Q: The target is a DUF424 domain-containing protein from Candidatus Woesearchaeota.

Target sequence: MIAKQHKTENGTVLAVVDEKLAGKKFEEGRLQLDLSADFYNGEKVSEEELLQLMKSAYIINITGKKSVEIAIRNNFIEKDAIIVIAGIPHAQCVILRSESFYTRRL

Starting nanobody, numbered sequentially: QVQLVESGGGSVQAGGSLRLSCAASGSTFSIFVVGWFRQAPGKEREGVAALFRFSGLKYYADSVKGRFTVSLDNAKNTVYLQMNSLKPEDTALYYCAAATYVGSYEVRDAEFDYWGQGTQVTVSA

Predicted complex (target, then binder):
Amino acid sequence: MIAKQHKTENGTVLAVVDEKLAGKKFEEGRLQLDLSADFYNGEKVSEEELLQLMKSAYIINITGKKSVEIAIRNNFIEKDAIIVIAGIPHAQCVILRSESFYTRRL
Amino acid sequence: QVQLVESGGGSVQAGGSLRLSCAASGSTFSIFVVGWFRQAPGKEREGVAALFRFSGLKYYADSVKGRFTVSLDNAKNTVYLQMNSLKPEDTALYYCAAATYVGSYEVRDAEFDYWGQGTQVTVSA
């Protein structure tokens, strides 16, 4: 996976994209998804590294079947937050930091 | 605590171009979506284009796809709408709007928290 952290005053926004999708552009209907944007231009990470980055993130923006499955399996995002663009799953979720972990769509 | 100011509207002949600007100020760090809406006389306000700020995701209505382009200048906190190949049907009052989260990827009026006052675009035949 390719991941990049973006620091904001409200916390860290984590950009995650499947390695095979990085740098590509997709379009379906009214939506356009540009994975060549600097927002996604991060570094290769392992699954373990990704899980640690997600634990510290305020917002997760995640694209691709592999990356999304990892996030769902580890309860960082919910299935109903996922949209599909040109066969590619994508989600943007706010991560609430409390004793009870909970996510919601941006 | 977010103020949005549109500029760049005006009159142009069909086939011409205009570039609208939406300058944002105040507590803009919580803004995740900036959208452009338009309302022609006698019609409901409709979403035209949107940029999802922490994303490569953009939205365009069917009527403007391929002609309009939304972009962001982070340094100026300004979102642009480049409008090319303008048609008389594009005549409307154009609004910039901002949202702190996305409830829908269909760019609905009701999901936007902050609104500019609008800038008029008039396209003559």
């Amino acid at each position: 996976m390719i991941a990049k952290q973006h620091k904001t005053e409200n916390g860290t926004v984590l950009a995650v994209v499947d390695e095979k999708l990085a740098g590509k552009k997709f379009e379906e209907g009214r939506l356009q998804l540009d994975l060549s944007a600097d927002f996604y231009n991060g570094e290769k990470v392992s699954e373990e590294e990704l899980l640690q980055l997600m634990k510290s993130a305020y917002i997760i923006n995640i694209t691709g079947k592999k990356s999304v499955e990892i996030a769902i399996r580890n309860n960082f995002i919910e299935k109903d937050a996922i949209i599909v663009i040109a066969g590619i799953p994508h989600a943007q979720c706010v991560i609430l930091r409390s004793e009870s972990f909970y996510t919601r769509r941006l | 605590q977010v103020q949005l100011v549109e500029s760049g509207g005006g009159s142009v002949q069909a086939g011409g171009s205009l570039r609208l600007s939406c300058a944002a100020s105040g507590s803009t760090f919580s803004i995740f979506v900036v959208g452009w809406f338009r309302q022609a006389p006698g019609k409901e306000r409709e979403g035209v284009a949107a940029l999802f700020r922490f994303s490569g995701l953009k939205y365009y209505a069917d009527s403007v796809k391929g002609r309009f382009t939304v972009s962001l200048d982070n340094a100026k906190n300004t979102v642009y709408l480049q409008m090319n190949s303008l048609k008389p049907e594009d005549t409307a009052l154009y609004y910039c709007a901002a949202a702190t989260y996305v409830g829908s990827y269909e760019v609905r009026d009701a999901e936007f928290d902050y609104w500019g006052q609008g800038t008029q675009v008039t396209v003559s035949a």

A: The structures and effects described here are computed predictions, plausible but unconfirmed by measurement.

Q: The first trial makes three binder swaps: F54W, Y105R and D113N. In CDR2, F54 packs against target T8, V13 and F39. In CDR3, Y105 rests on target L31 and I83, while D113 has no steady contact.

A: The trio is predicted to stabilize the complex and becomes the incumbent. W54 keeps the same partners, and R105 trades I83 for a hydrogen bond to target V84's backbone. The larger ring or new bond may help, but neither is isolated.

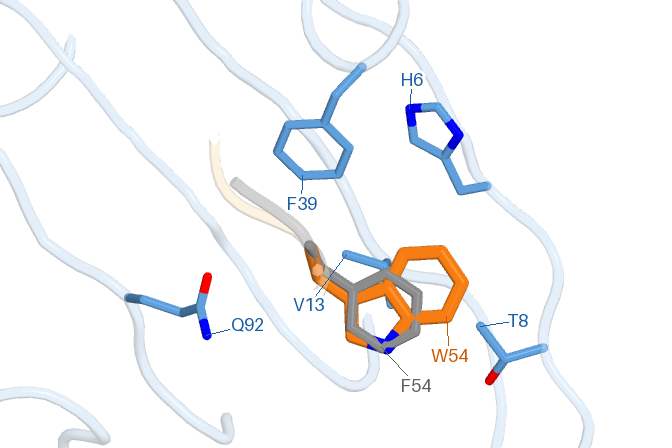
F54W near target T8, V13 and F39, with the old side chain gray, the new one orange and target residues blue. These views use one predicted model apiece and draw its polar contacts as dashes; the text follows the consensus of the predictions, so the two can differ.

Q: Next come Y59Q, Y101N and S104G. CDR2's Y59 hydrogen-bonds to target R30 and packs against R30 and L31. In CDR3, Y101 lies against target F101 and R104, and S104 grazes Y102.

A: Strong destabilization is predicted, with no reliable binding arrangement. Removing two aromatic rings may cost too much packing.

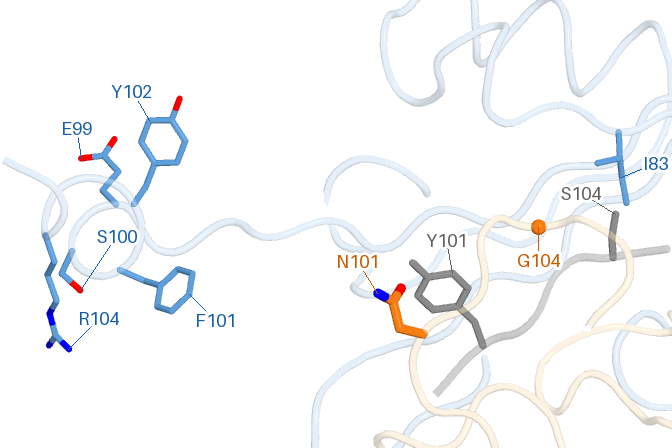
Y101N and S104G near target F101, Y102 and R104.

Q: What about S30D, K58Y and F112Y? Only K58, in CDR2, has a steady contact, pairing backbones with target Q32.

A: These swaps are predicted to stabilize the complex and carry forward. Y58 keeps the pairing and the others gain no steady partner, so the contacts leave the improvement unexplained.

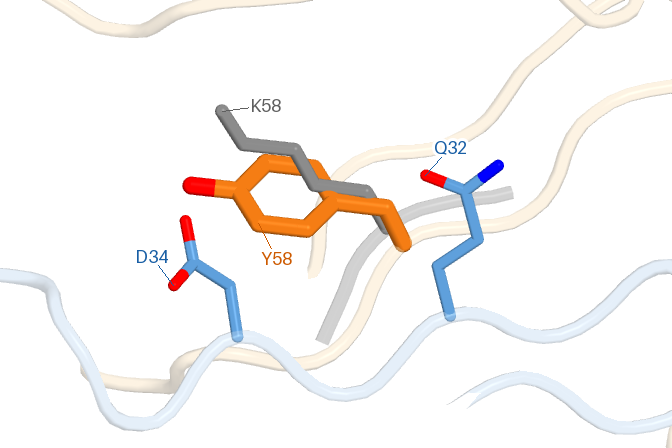
K58Y beside target Q32 and D34.

Q: Now F32S, G56K and Y101E. CDR1's F32 packs against target I59 and V94, CDR2's G56 makes backbone hydrogen bonds with D34 and Y40, and Y101 touches L106.

A: The complex is predicted to be less stable. K56 adds packing around target D34 and F39, but S32 only brushes Q92 and E101 lacks a steady partner. Lost hydrophobic contact could contribute.

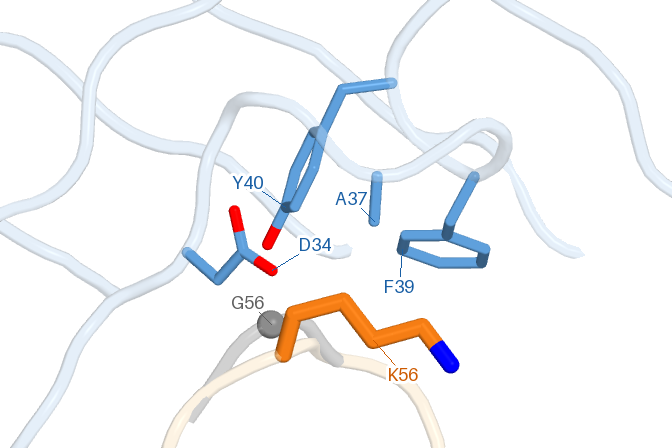
G56K among target D34, A37, F39 and Y40.

Q: And L57V alone? This CDR2 leucine rests against target L31.

A: It is predicted to destabilize the complex. V57 touches target I85 and H90 instead, and binder S55 loses its bond to target N61. Leucine's shape probably fits better.

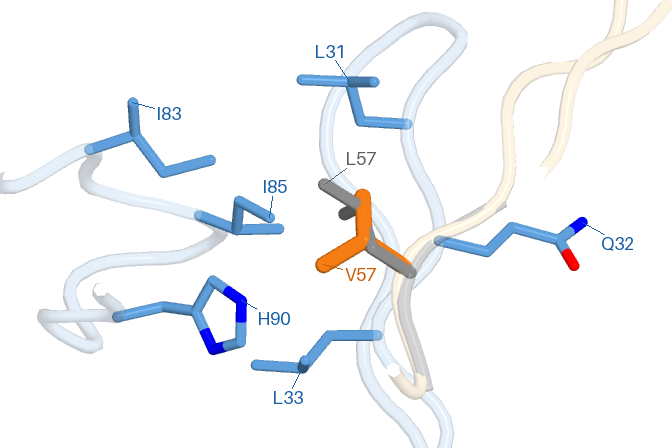
L57V near target L31, I85 and H90.

Q: How does S55I fare? The CDR2 serine hydrogen-bonds to target N61.

A: The prediction is a large destabilization. I55 packs against target N61 and H90, and its backbone bonds to Y40. This partly polar spot may tolerate extra bulk poorly.

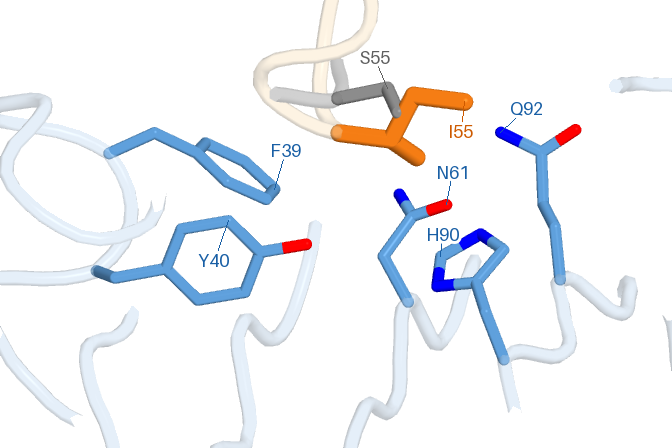
S55I near target Y40, N61 and H90.

Q: What does F32M do, replacing the ring against target I59 and V94?

A: Predicted stability is essentially unchanged, so the incumbent stays. M32 keeps target I59 and reaches F101, suggesting that a flexible hydrophobic chain can substitute.

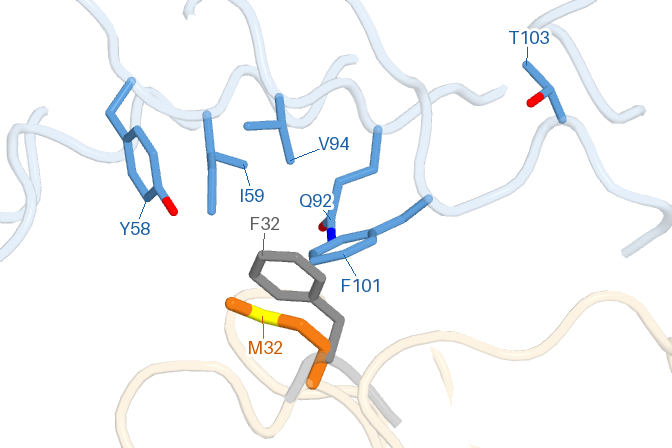
F32M near target I59, V94 and F101.

Q: And Y101I, where the tyrosine touches target L106?

A: It is predicted to be neutral and is not kept. I101 settles against target F101, perhaps exchanging one hydrophobic contact for another.

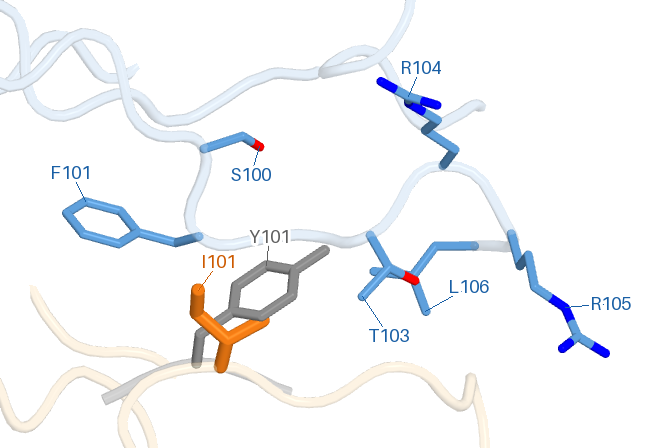
Y101I near target F101 and L106.

Q: The next trial combines F29S, S55T and L57M. CDR1's F29 touches target N10, S55 bonds to N61, and L57 contacts L31.

A: Together they are predicted to destabilize the complex sharply. S29 bonds to target E9, T55 contacts Y40 and H90, and M57 touches I85. All three leave their old partners, so blame is hard to assign.

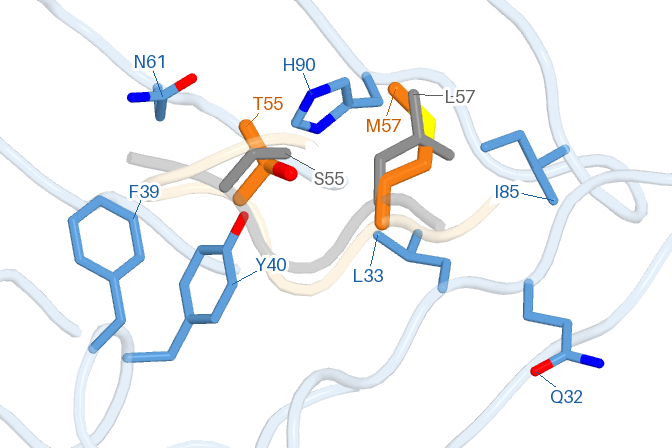
S55T and L57M near target Y40, I85 and H90.

Q: What if Y101L replaces the ring against target L106?

A: The predicted complex is about as stable, and the incumbent stands. L101 leans on target R104, so this position seems to accept several hydrophobic shapes.

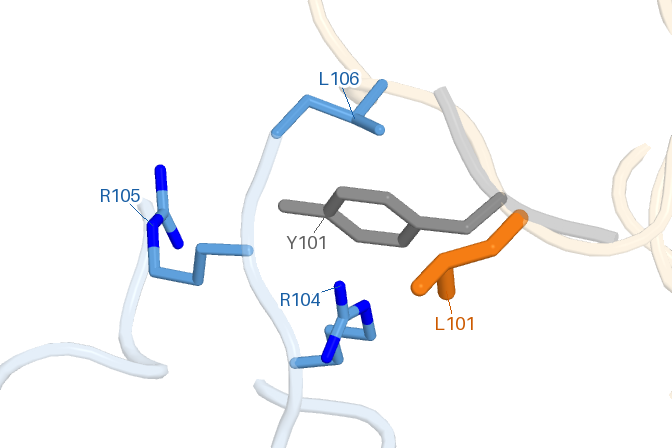
Y101L beside target R104, R105 and L106.

Q: Consider G56F, at the glycine whose backbone bonds to target D34 and Y40.

A: Destabilization is predicted. F56 retains the D34 bond and packs against target A37 and F39, but binder S55 loses its bond to target N61. A side chain here may distort the loop.

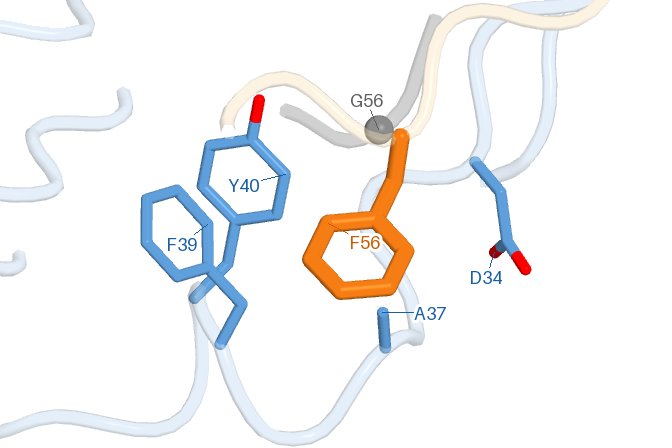
G56F near target D34, A37 and F39.

Q: Then R53H, S55Y and Y101M? The backbone of CDR2's R53 bonds to target Q92, S55 bonds to N61, and Y101 touches L106.

A: The set is predicted to destabilize the complex, and the binder shifts position. H53 only skims target Q92, Y55 meets F39, and M101 meets R104. Losing both CDR2 bonds may contribute.

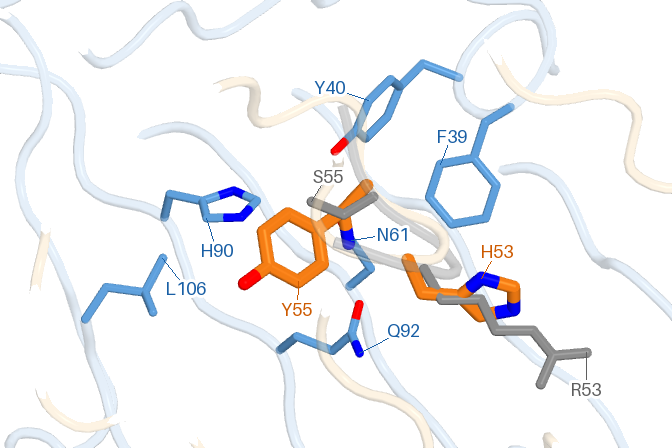
S55Y and R53H near target F39, N61 and Q92.

Q: What about F52R? This CDR2 phenylalanine has no steady target contact.

A: This swap is predicted to stabilize the complex and joins the incumbent. R52 hydrogen-bonds to target L106's backbone, and binder W54 gains a backbone bond to target Q92, although the bond from binder S55 to target N61 disappears. Arginine's long reach and polar tip probably put an idle position to use.

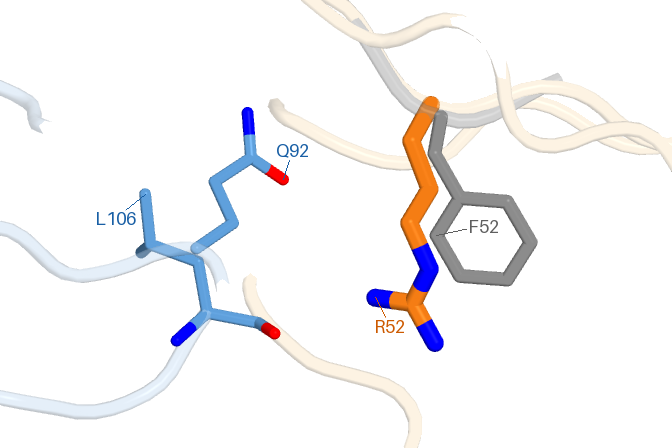
F52R near target Q92 and L106.

Q: Next are F29N, F32Y and Y58L. F29 grazes target N10 and Y58, and F32 packs against I59 and L106. The binder's own Y58 pairs backbones with target Q32 and now rests on D34.

A: Predicted stability falls. N29 touches target N10 and Y32 adds a bond to target Y58, but L58 loses the D34 packing, which may outweigh those gains.

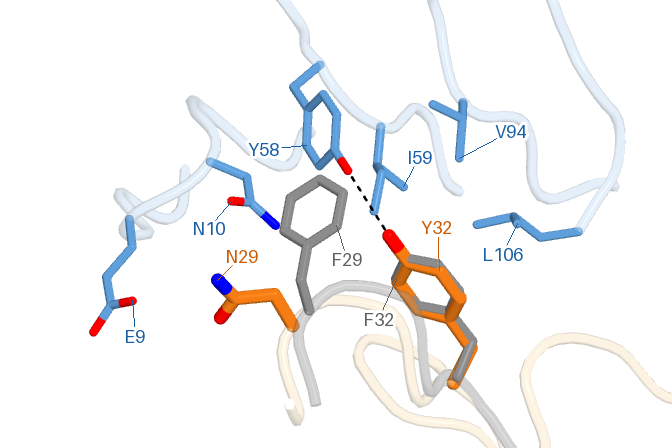
F32Y and F29N near target N10, Y58 and I59.

Q: How about G56D, L57F and R105Y? G56 pairs with target D34, and L57 now touches L31 and I85. Binder R105 packs against target L31, bonds to V84's backbone and has a salt bridge to E28.

A: A much less stable complex is predicted, although F57 and Y105 both pack against target L31, I83 and H90. Arginine's polar links vanish, and D56 sits against target D34, where like charges may repel.

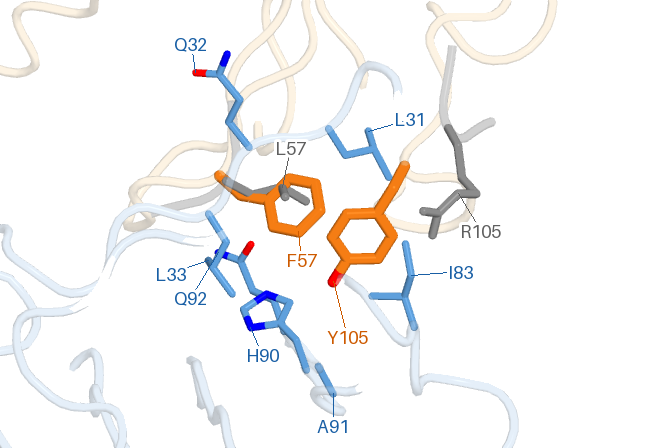
L57F and R105Y near target L31, I83 and H90.

Q: And G56Y alone, at the backbone pairing with target D34?

A: It is predicted to destabilize the complex substantially. Y56 keeps the pairing and touches target A37, F39 and Y40, but binder R53 loses its bond to target Q92. As with phenylalanine, added packing seems to disturb neighbors.

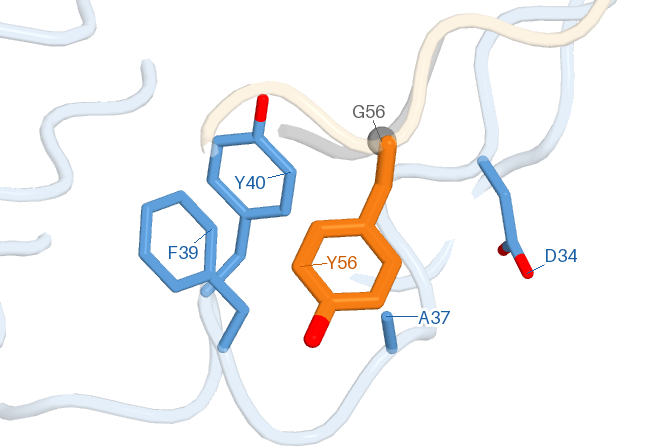
G56Y among target D34, A37, F39 and Y40.

Q: Now S55R, G56F and Y101Q. S55 lightly touches several target residues, including N61, G56 pairs with D34, and Y101 packs against target R105 and L106.

A: The predicted destabilization is large. R55 reaches target H90 and Q92, F56 touches F39, and Q101 bonds to L106's backbone. However, binder R52 and R53 lose their hydrogen bonds and W54 leaves target F39, suggesting a crowded CDR2.

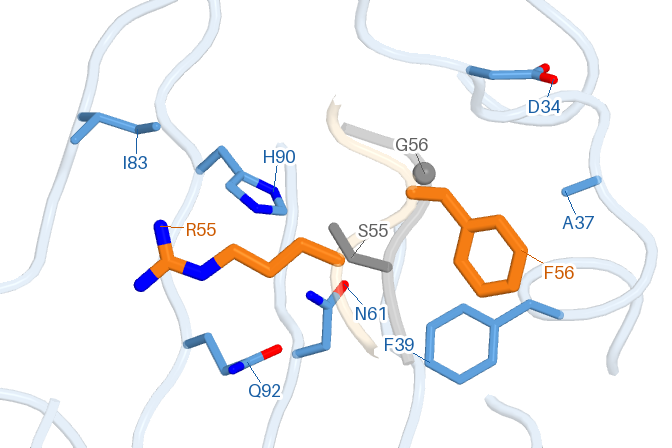
S55R and G56F near target F39, H90 and Q92.

Q: What of F29Y, F32I and Y59F? F29 grazes target N10 and Y58, F32 contacts I59 and L106, and Y59 bonds to R30 while packing against R30 and L31.

A: Predicted stability drops steeply. Y29 still grazes target N10, I32 loses I59, and F59 keeps its packing without the hydrogen bond. Binder E106 also loses a salt bridge to target R30, so weaker anchoring there is one possible cause.

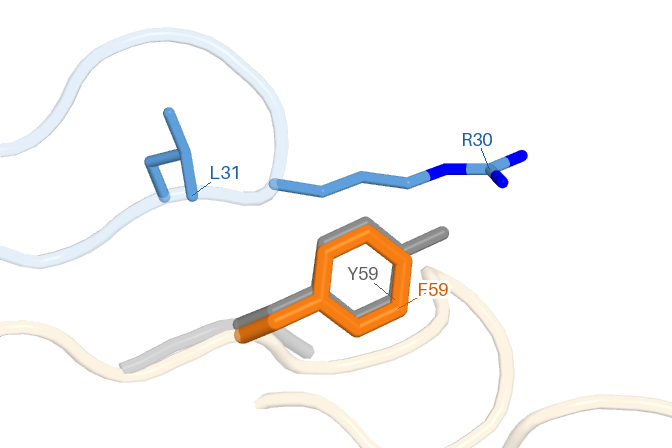
Y59F beside target R30 and L31.

Q: And G56I, Y58A and G103A? G56 and binder Y58 pair backbones with target D34 and Q32, respectively, and Y58 also rests on D34. CDR3's G103 skims target R105.

A: These are predicted to destabilize the complex greatly. I56 touches target D34 and Y40 but loses the backbone bond, A58 retains only its Q32 pairing, and A103 has no steady contact. Branched isoleucine may disrupt the backbone alignment.

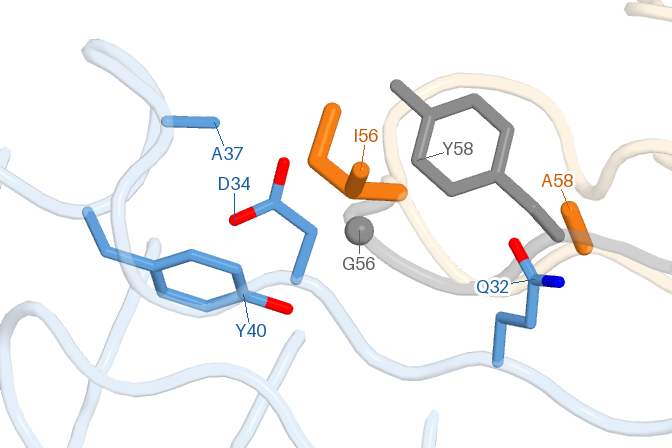
G56I and Y58A near target Q32, D34 and Y40.

Q: Which design is best overall?

A: The incumbent carrying S30D, F52R, F54W, K58Y, Y105R, F112Y and D113N. Its complex is predicted to be far more stable than the starting one, with a confidently modelled interface.

Final sequence: QVQLVESGGGSVQAGGSLRLSCAASGSTFDIFVVGWFRQAPGKEREGVAALRRWSGLYYYADSVKGRFTVSLDNAKNTVYLQMNSLKPEDTALYYCAAATYVGSREVRDAEYNYWGQGTQVTVSA

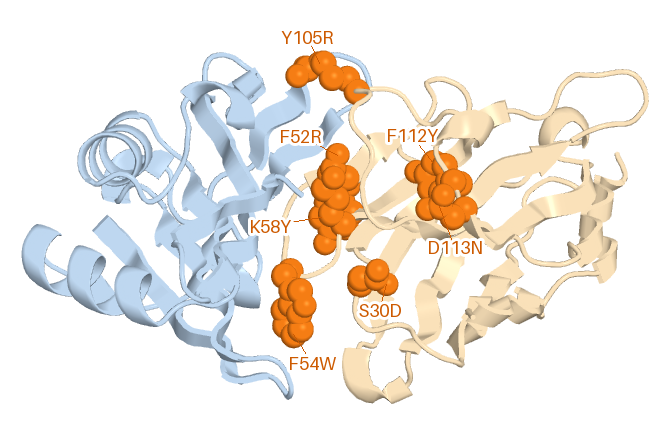
The final complex, with the target pale blue, the binder pale orange and changed side chains as orange spheres.

Q: What does this target want from a binder?

A: The predictions favor binder G56, Y58 and Y60 pairing backbones with target D34, Q32 and R30. Alongside, binder W54 supplies a ring against target T8, V13 and F39, and L57 fits against target L31 and I85.

Polar links surround this core. Binder Y59, D62 and E106 hold target R30, while binder K65 and R105 complement acidic target E27 and E28. Arginine at binder 52 reaches target L106's backbone, the only gain traced to a single swap.

Hydrophobic side chains suit binder 32 and 101, with some freedom of shape. The predictions favor keeping serine at 55, glycine at 56 and leucine at 57, and avoiding bulk at 55 and 56 even when it adds contacts.